Student: A tryptophan sits in a loop at this site on bacterial MsrB, the peptide methionine sulfoxide reductase. What does a nanobody need to fit around it?

The target sequence is MATSSGGSSEGAAPQCPLPLSDEELKKRLTAEQYQVTREGGTERPFANAYWNNKQPGLYVDVITGEPLFVSTDKFDSRTGWPSFTKPIKPEMVEERTDTGHGMVRTEVRAKGSGSHLGHVFDDGPAPTGQRYCINSAALRFIPWEDLEQAGYGQYRSLFTDTPSAH

The starting nanobody is QVQLVESGGGMVQPGGSLRLSCAASGFPLSRHSMSWVRRAPGKGPEWVSVIRRYRGRKSYADSVEGRFTISRDNAKNTLYLQMNSLKPEDTALYYCARERFRGYEVSLDYWGQGTQVTVSS

Here is the predicted structure of the unmutated complex.
């Protein structure tokens, strides 16, 4: 029997400690970031920060800085939200059955922060067959060229040495 | 042509068991997420269970978890619902259905005719 307040350490850095109080989160997050991560909201399609981001880099938890997704797993789903074939590691996310809105979907939450990230669907491309449809407001993007300076240098091995930003 | 045919319903006393089958044709079950949905008398449709395309992961409505088991046999192209510890409130017409994904939405694009389950003492 365990009560999780979110916030577990994954990977090297930088990572915040366990999530702060709800009051502190409201001060640190934008209203949209808070609505998405803490209240389960969904951003508008085609009007969010990363739906068409094609730059190589790392997508980290907006609250804790834990790495969640990487650009090499990102694909254009034509849905208007950033989409990934998998998380960097399966243990970084938690999947729950979501019966809201007259649908049965699979919600994806960050295991470390407890944040709502989005949903996963089984209509994705090979090899996983999965489409992780993620709200940009739950993520912070770190361009490949900034990884070492930002404390994520260990993740450079997830990319080629010649990043393809078109 | 896609077709789903349910069978295995019947009358059973409370505490009993039934196994429903859904024979699929026109598509391979292994490439789709598949659901069981039921409609009790005078009520709208209620989702019961899903088996996902991805790794065959299974989910259940709270009302049936621990009592029902969804499964499939890809060689026979057949979906199953093993129903144990049946209760009168499980009385319903049971349908199997194929899931369809669109953006953030999930819908059911093909349904069977349904098979009746009646639980009464």
């Amino acid at each position: 029997m365990a009560t999780s307040s979110g916030g577990s350490s994954e990977g090297a850095a930088p990572q915040c400690p366990l999530p702060l109080s709800d009051e502190e989160l409201k001060k640190r997050l934008t209203a949209e970031q808070y609505q998405v991560t803490r209240e389960g909201g969904t951003e508008r399609p085609f009007a969010n920060a990363y739906w068409n981001n094609k730059q190589p880099g790392l997508y980290v938890d907006v609250i804790t800085g834990e790495p969640l997704f990487v650009s090499t797993d990102k694909f254009d789903s034509r849905t208007g939200w950033p989409s990934f074939t998998k998380p960097i590691k399966p243990e970084m996310v938690e999947e729950r059955t979501d019966t809201g809105h007259g649908m049965v979907r699979t919600e994806v939450r960050a295991k470390g922060s407890g944040s709502h990230l989005g949903h996963v669907f089984d209509d994705g491309p090979a090899p996983t067959g999965q489409r992780y449809c993620i709200n940009s407001a739950a993520l912070r993007f770190i361009p490949w060229e900034d990884l070492e300076q930002a404390g994520y240098g260990q993740y450079r091995s997830l990319f080629t040495d010649t990043p393809s930003a078109h | 042509q896609v077709q789903l045919v349910e069978s295995g319903g019947g009358m059973v006393q409370p505490g009993g068991s039934l196994r429903l089958s859904c024979a699929a044709s026109g598509f391979p079950l292994s490439r789709h997420s598949m659901s069981w949905v039921r409609r009790a008398p005078g009520k709208g449709p209620e989702w019961v269970s899903v088996i996902r395309r991805y790794r065959g992961r299974k989910s259940y409505a709270d009302s049936v978890e621990g009592r029902f088991t969804i499964s499939r046999d890809n060689a026979k192209n057949t979906l199953y619902l093993q129903m144990n510890s049946l209760k009168p409130e499980d009385t319903a017409l049971y349908y199997c259905a194929r899931e369809r994904f669109r953006g953030y939405e999930v819908s059911l694009d093909y349904w069977g005719q349904g098979t009746q389950v009646t639980v009464s003492s």

Tutor: Every structure and binding outcome here comes from computational prediction, and none is measured. Numbering runs sequentially along each chain, with no antibody scheme. Your tryptophan is target W81, which meets the binder's CDR3 loop, as does target F121. CDR2 faces the acidic target residues E95 and D122.

Student: Binder G103, in CDR3, hydrogen-bonds through its backbone to target R131. What does G103N do?

Tutor: It is predicted to impair binding severely. The variant has no reliable placement on the target, so I can only infer that this spot needs glycine's small size or backbone freedom.

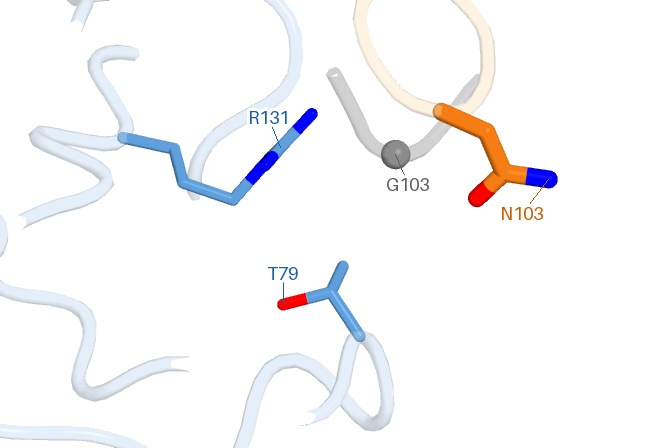
G103N near target T79 and R131, with the old side chain gray, the new one orange and target residues blue. Throughout, dashed lines are the polar contacts of just the one model drawn; the text counts only contacts that most of the models share.

Student: Binder Y104 touches target T42, W81, H119, F121 and C133, and hydrogen-bonds to R105 and C133. What about Y104W?

Tutor: Predicted affinity is far lower, again without a dependable pose. The larger double ring may not fit among those residues.

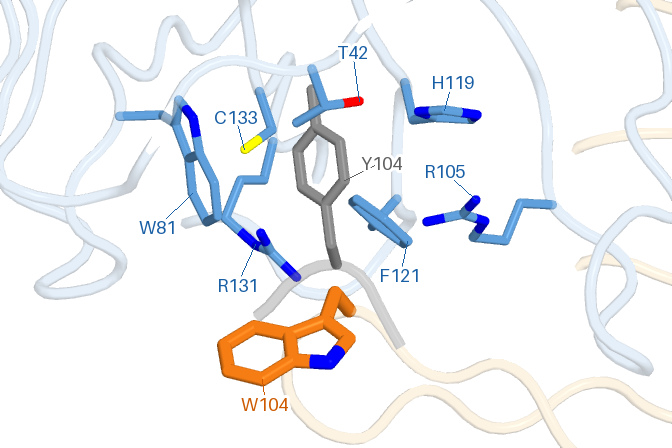
Y104W among target residues including W81, H119, F121 and C133.

Student: Binder E105 rests against target M103. What if E105R reverses its charge?

Tutor: Predicted affinity is about the same, so the starting design stays. Arginine also touches M103, which suggests that charge matters little to this contact.

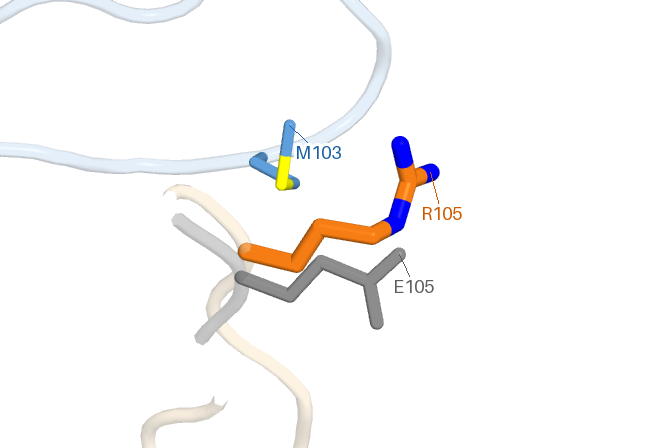
E105R beside target M103.

Student: And Y104V, replacing the tyrosine that reaches from target W81 to C133?

Tutor: That is predicted to improve binding, and it becomes the current lead. Valine keeps target W81 and F121 and the backbone hydrogen bond to target R105, giving up the rest. A compact hydrophobic group may suit those aromatic rings better, even with less contact.

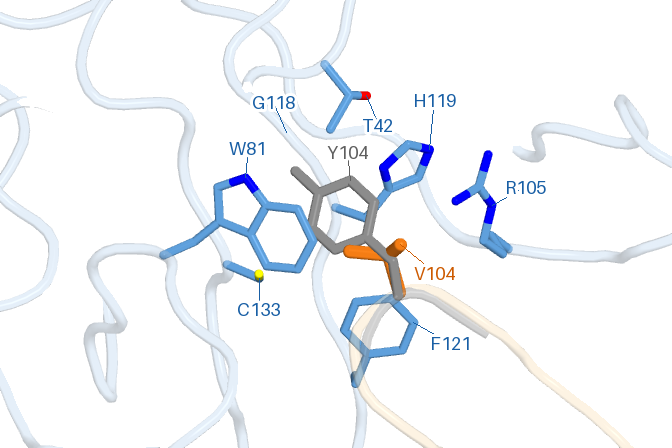
Y104V with target residues including W81, R105, F121 and C133.

Student: Binder V106 lies against target R105 and F121. How does V106T fare?

Tutor: Predicted affinity falls sharply, and no trustworthy pose emerges. Threonine has nearly valine's shape, so the likely problem is a polar hydroxyl where a methyl group suits the F121 ring.

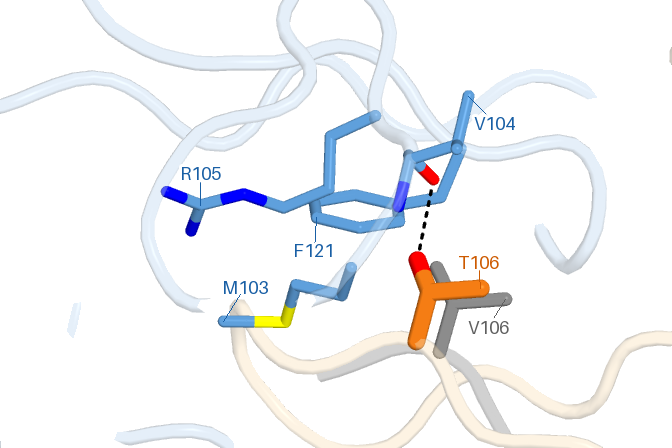
V106T with target M103, V104, R105 and F121.

Student: Back at the binder glutamate touching target M103, what does E105T do?

Tutor: It leaves predicted binding essentially unchanged and is not adopted here. Threonine keeps the M103 contact, another sign of a tolerant position.

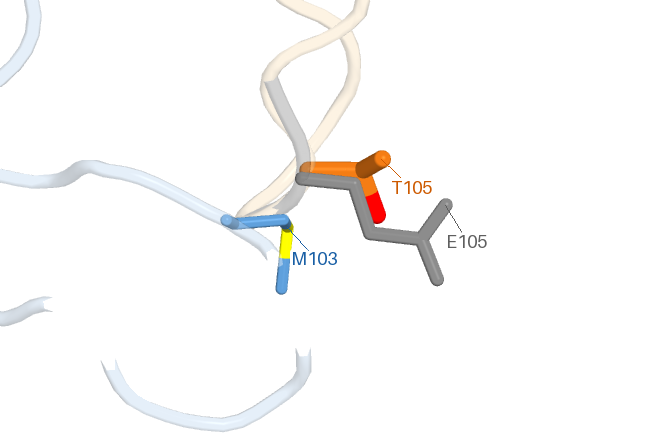
E105T beside target M103.

Student: Binder F101, in CDR3, contacts target F121, D122 and D123. What happens with F101A?

Tutor: Predicted affinity is lower. Alanine retains F121 and D123 but loses D122. Binder V104 also leaves target F121, while binder Y54 loses its backbone hydrogen bond to D122 and touches target T128. A methyl group is probably too small to support the surrounding fit.

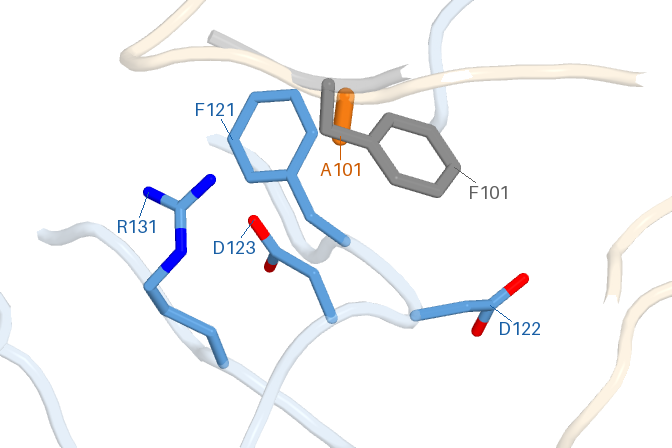
F101A with target F121, D122, D123 and R131.

Student: And F101I, facing the same target residues?

Tutor: It is predicted to improve binding greatly, and joins Y104V in the current lead. Isoleucine touches the same residues as phenylalanine, so the contacts alone don't explain the gain. Its branched shape may simply fit better.

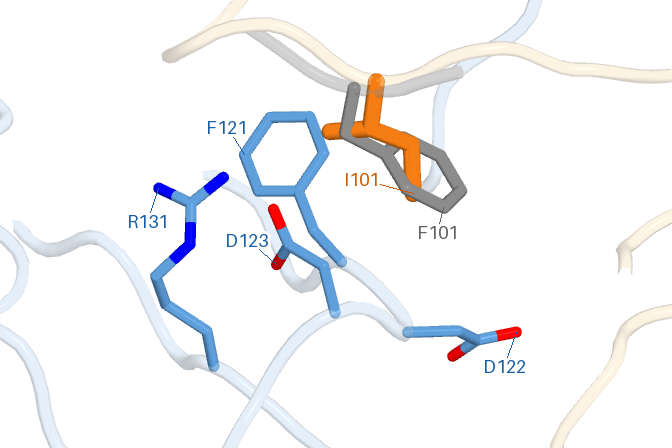
F101I with target F121, D122, D123 and R131.

Student: What about E105T/L108Y in CDR3? Binder E105 touches target M103, while L108 has no consistent partner.

Tutor: Predicted affinity is higher, and both mutations enter the current lead. Threonine keeps M103, and the tyrosine just grazes target V104. Contact with target D122 is gained by the binder's Y54 and lost by its I101. Since E105T alone is neutral on the earlier lead, L108Y may be responsible, but it is never tested separately.

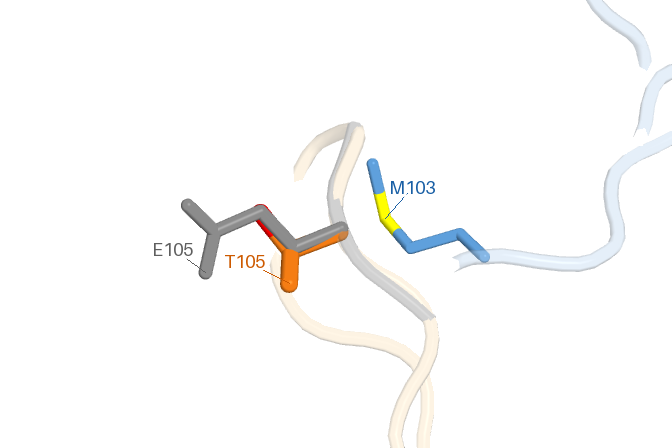
The E105T mutation of this pair, beside target M103.

Student: Binder T105 now sits against target M103. Does T105M change anything?

Tutor: Predicted binding holds level, so threonine stays. Methionine touches M103 too, though binder Y54 loses some contact with target D122. Very different side chains seem able to serve here.

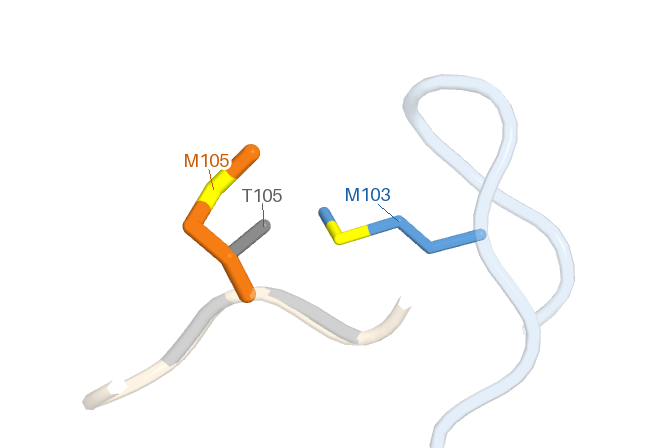
T105M beside target M103.

Student: Binder E99, in CDR3, only brushes target V104. What does E99Q give?

Tutor: Much the same predicted affinity, and the current lead stands. Glutamine makes equally faint contact, so the negative charge appears dispensable.

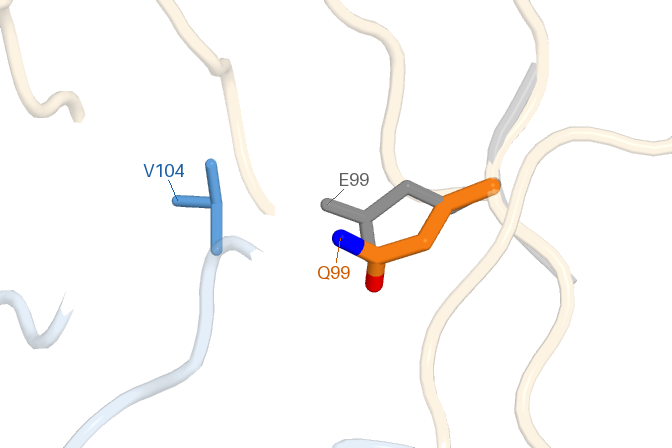
E99Q near target V104.

Student: Binder R52 forms salt bridges with target E95 and D122 and a hydrogen bond to target T106. Binder S33, in CDR1, now just skims D122. What about S33T/R52Y?

Tutor: The pair is predicted to impair binding. Threonine hydrogen-bonds to D122, and tyrosine touches D122 and keeps the bond to T106, but the salt bridges are gone. Losing positive charge between two acids is the likely cost, although the mutations aren't separated.

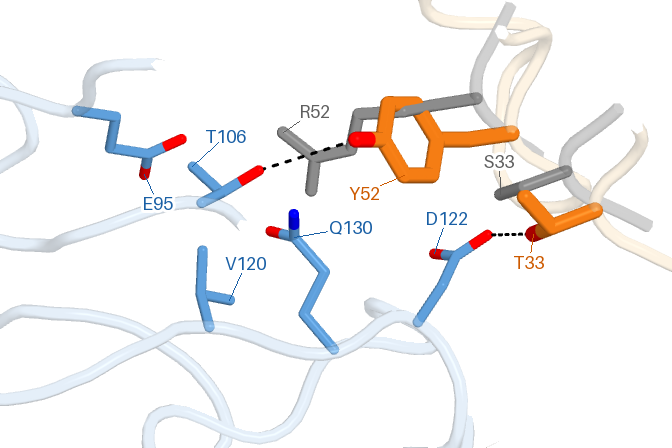
S33T/R52Y with target residues including E95, T106 and D122.

Student: S33K/V104Y changes that same serine near target D122, plus the binder valine against target W81 and F121. How does it do?

Tutor: Predicted affinity is much lower. Lysine hydrogen-bonds to the backbone of target V104, and tyrosine again reaches target T42, H119 and C133, but binder R52 loses its bond to target T106. Undoing Y104V plausibly contributes, and the long lysine may disturb its neighbors, but their shares are unknown.

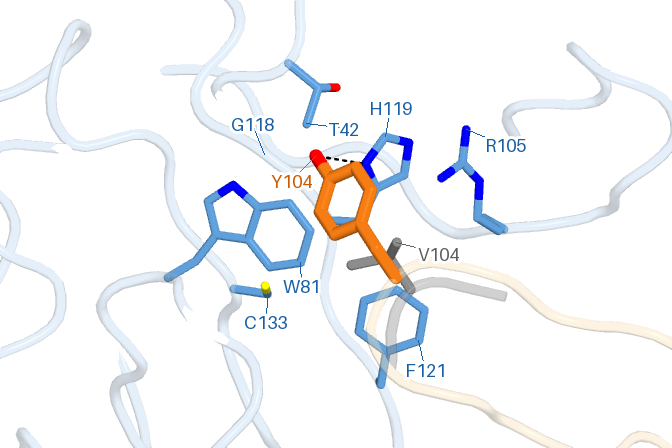
The V104Y mutation of this pair, with target residues including W81, H119 and F121.

Student: What if E99R replaces the binder glutamate that brushes target V104?

Tutor: It is predicted to impair binding strongly. Arginine gains a hydrogen bond to that valine's backbone, yet binder R52 loses its salt bridge to target E95, and binder Y54 its backbone bond to target D122. Because glutamine is tolerated, I suspect the added length or positive charge unsettles CDR2.

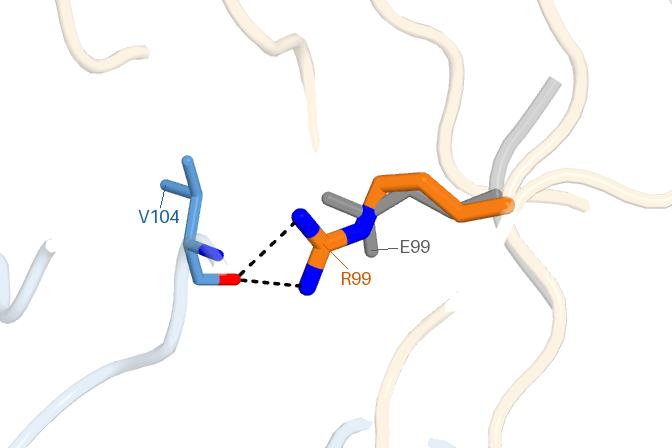
E99R near target V104.

Student: And R52T alone, at the binder arginine linking target E95, D122 and T106?

Tutor: Predicted affinity drops steeply. Threonine touches D122 but makes none of the arginine's polar links, and binder Y54 loses its hold on D122. New hydrogen bonds from binder R53 to the target backbone don't compensate. Both replacements at position 52 point to a need for a long, positive side chain.

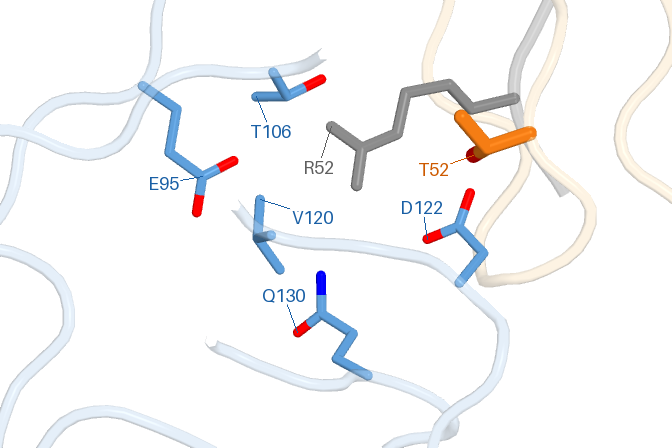
R52T with target residues including E95, T106 and D122.

Student: Binder Y54 lies against target D122 and Q130, with a backbone hydrogen bond to D122. What does Y54E do?

Tutor: That variant has far lower predicted affinity. Glutamate keeps only Q130, and binder R52 loses its salt bridge to target E95. An acid this close to D122 is probably repelled, shifting the loop.

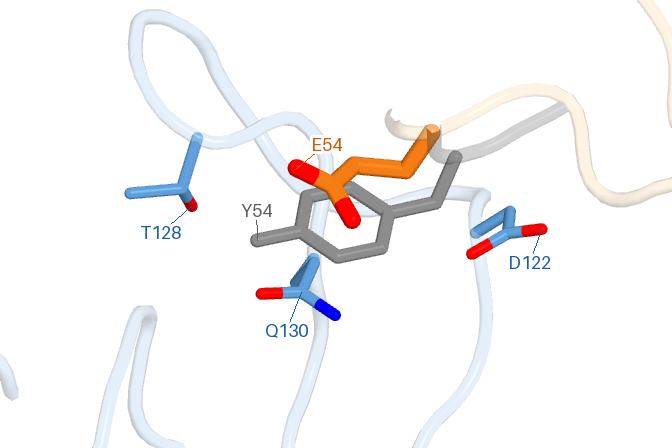
Y54E with target D122, T128 and Q130.

Student: R53K/Y54H changes that tyrosine along with binder R53, which has only marginal contact with target D122. What is the result?

Tutor: Predicted binding is comparable, so the current lead is kept. Lysine touches D122 and hydrogen-bonds to its backbone. Histidine preserves the backbone bond to D122 and adds a hydrogen bond to target Q130. Keeping a positive residue beside a largely neutral ring seems sufficient.

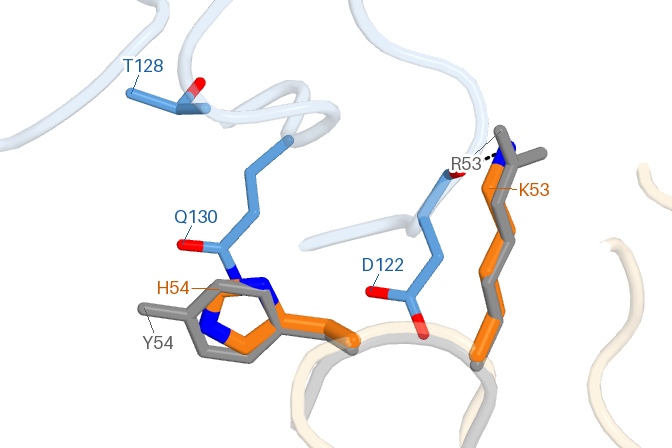
R53K/Y54H with target D122, T128 and Q130.

Student: What about R53G, at that same light contact with target D122?

Tutor: It is predicted to impair binding markedly. Glycine still grazes D122, but hydrogen bonds from binder R52 to target T106 and from binder Y54 to D122 disappear. Glycine may make CDR2 too flexible to hold those neighbors in place.

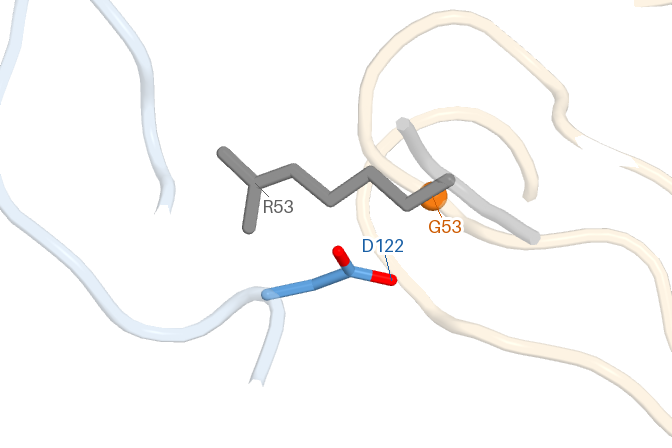
R53G near target D122.

Student: Which design comes out best overall?

Tutor: The one carrying F101I/Y104V/E105T/L108Y. Its predicted affinity is far higher than the starting design's, and its interface is modelled with confidence.

Its sequence is QVQLVESGGGMVQPGGSLRLSCAASGFPLSRHSMSWVRRAPGKGPEWVSVIRRYRGRKSYADSVEGRFTISRDNAKNTLYLQMNSLKPEDTALYYCARERIRGVTVSYDYWGQGTQVTVSS

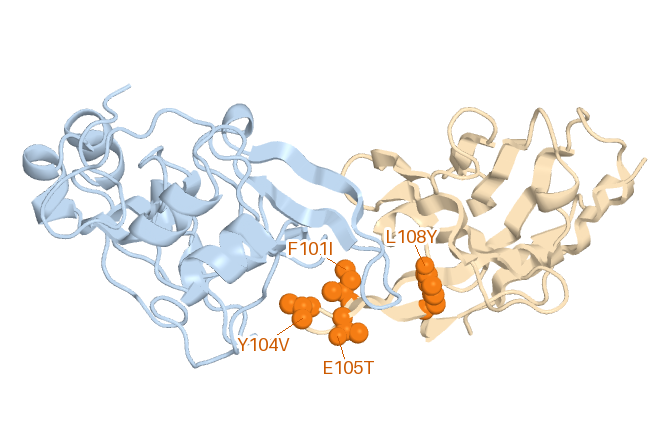
The whole final complex, with the target pale blue, the binder pale orange and side chains that differ from the start as orange spheres.

Student: So what does this target want from a binder?

Tutor: In CDR3, the predictions favor compact, branched hydrophobic residues: binder I101, V104 and V106 around target F121, with binder V104 also meeting target W81. They favor glycine at binder position 103, bonded to target R131, while binder position 105 accepts varied side chains. Binder Y108 accompanies a gain despite little contact.

In CDR2, they favor binder R52 between target E95 and D122, a long positive residue at 53, and a ring such as tyrosine or histidine at 54. Binder R57 pairs with target E95, and framework W47 and S59 meet target T97, though no variant tests those three.

The predictions disfavor, on the binder, alanine at 101, asparagine at 103, large rings at 104, a hydroxyl at 106 and arginine at 99. They also argue against removing the charge at 52, placing glycine at 53 or putting an acid at 54.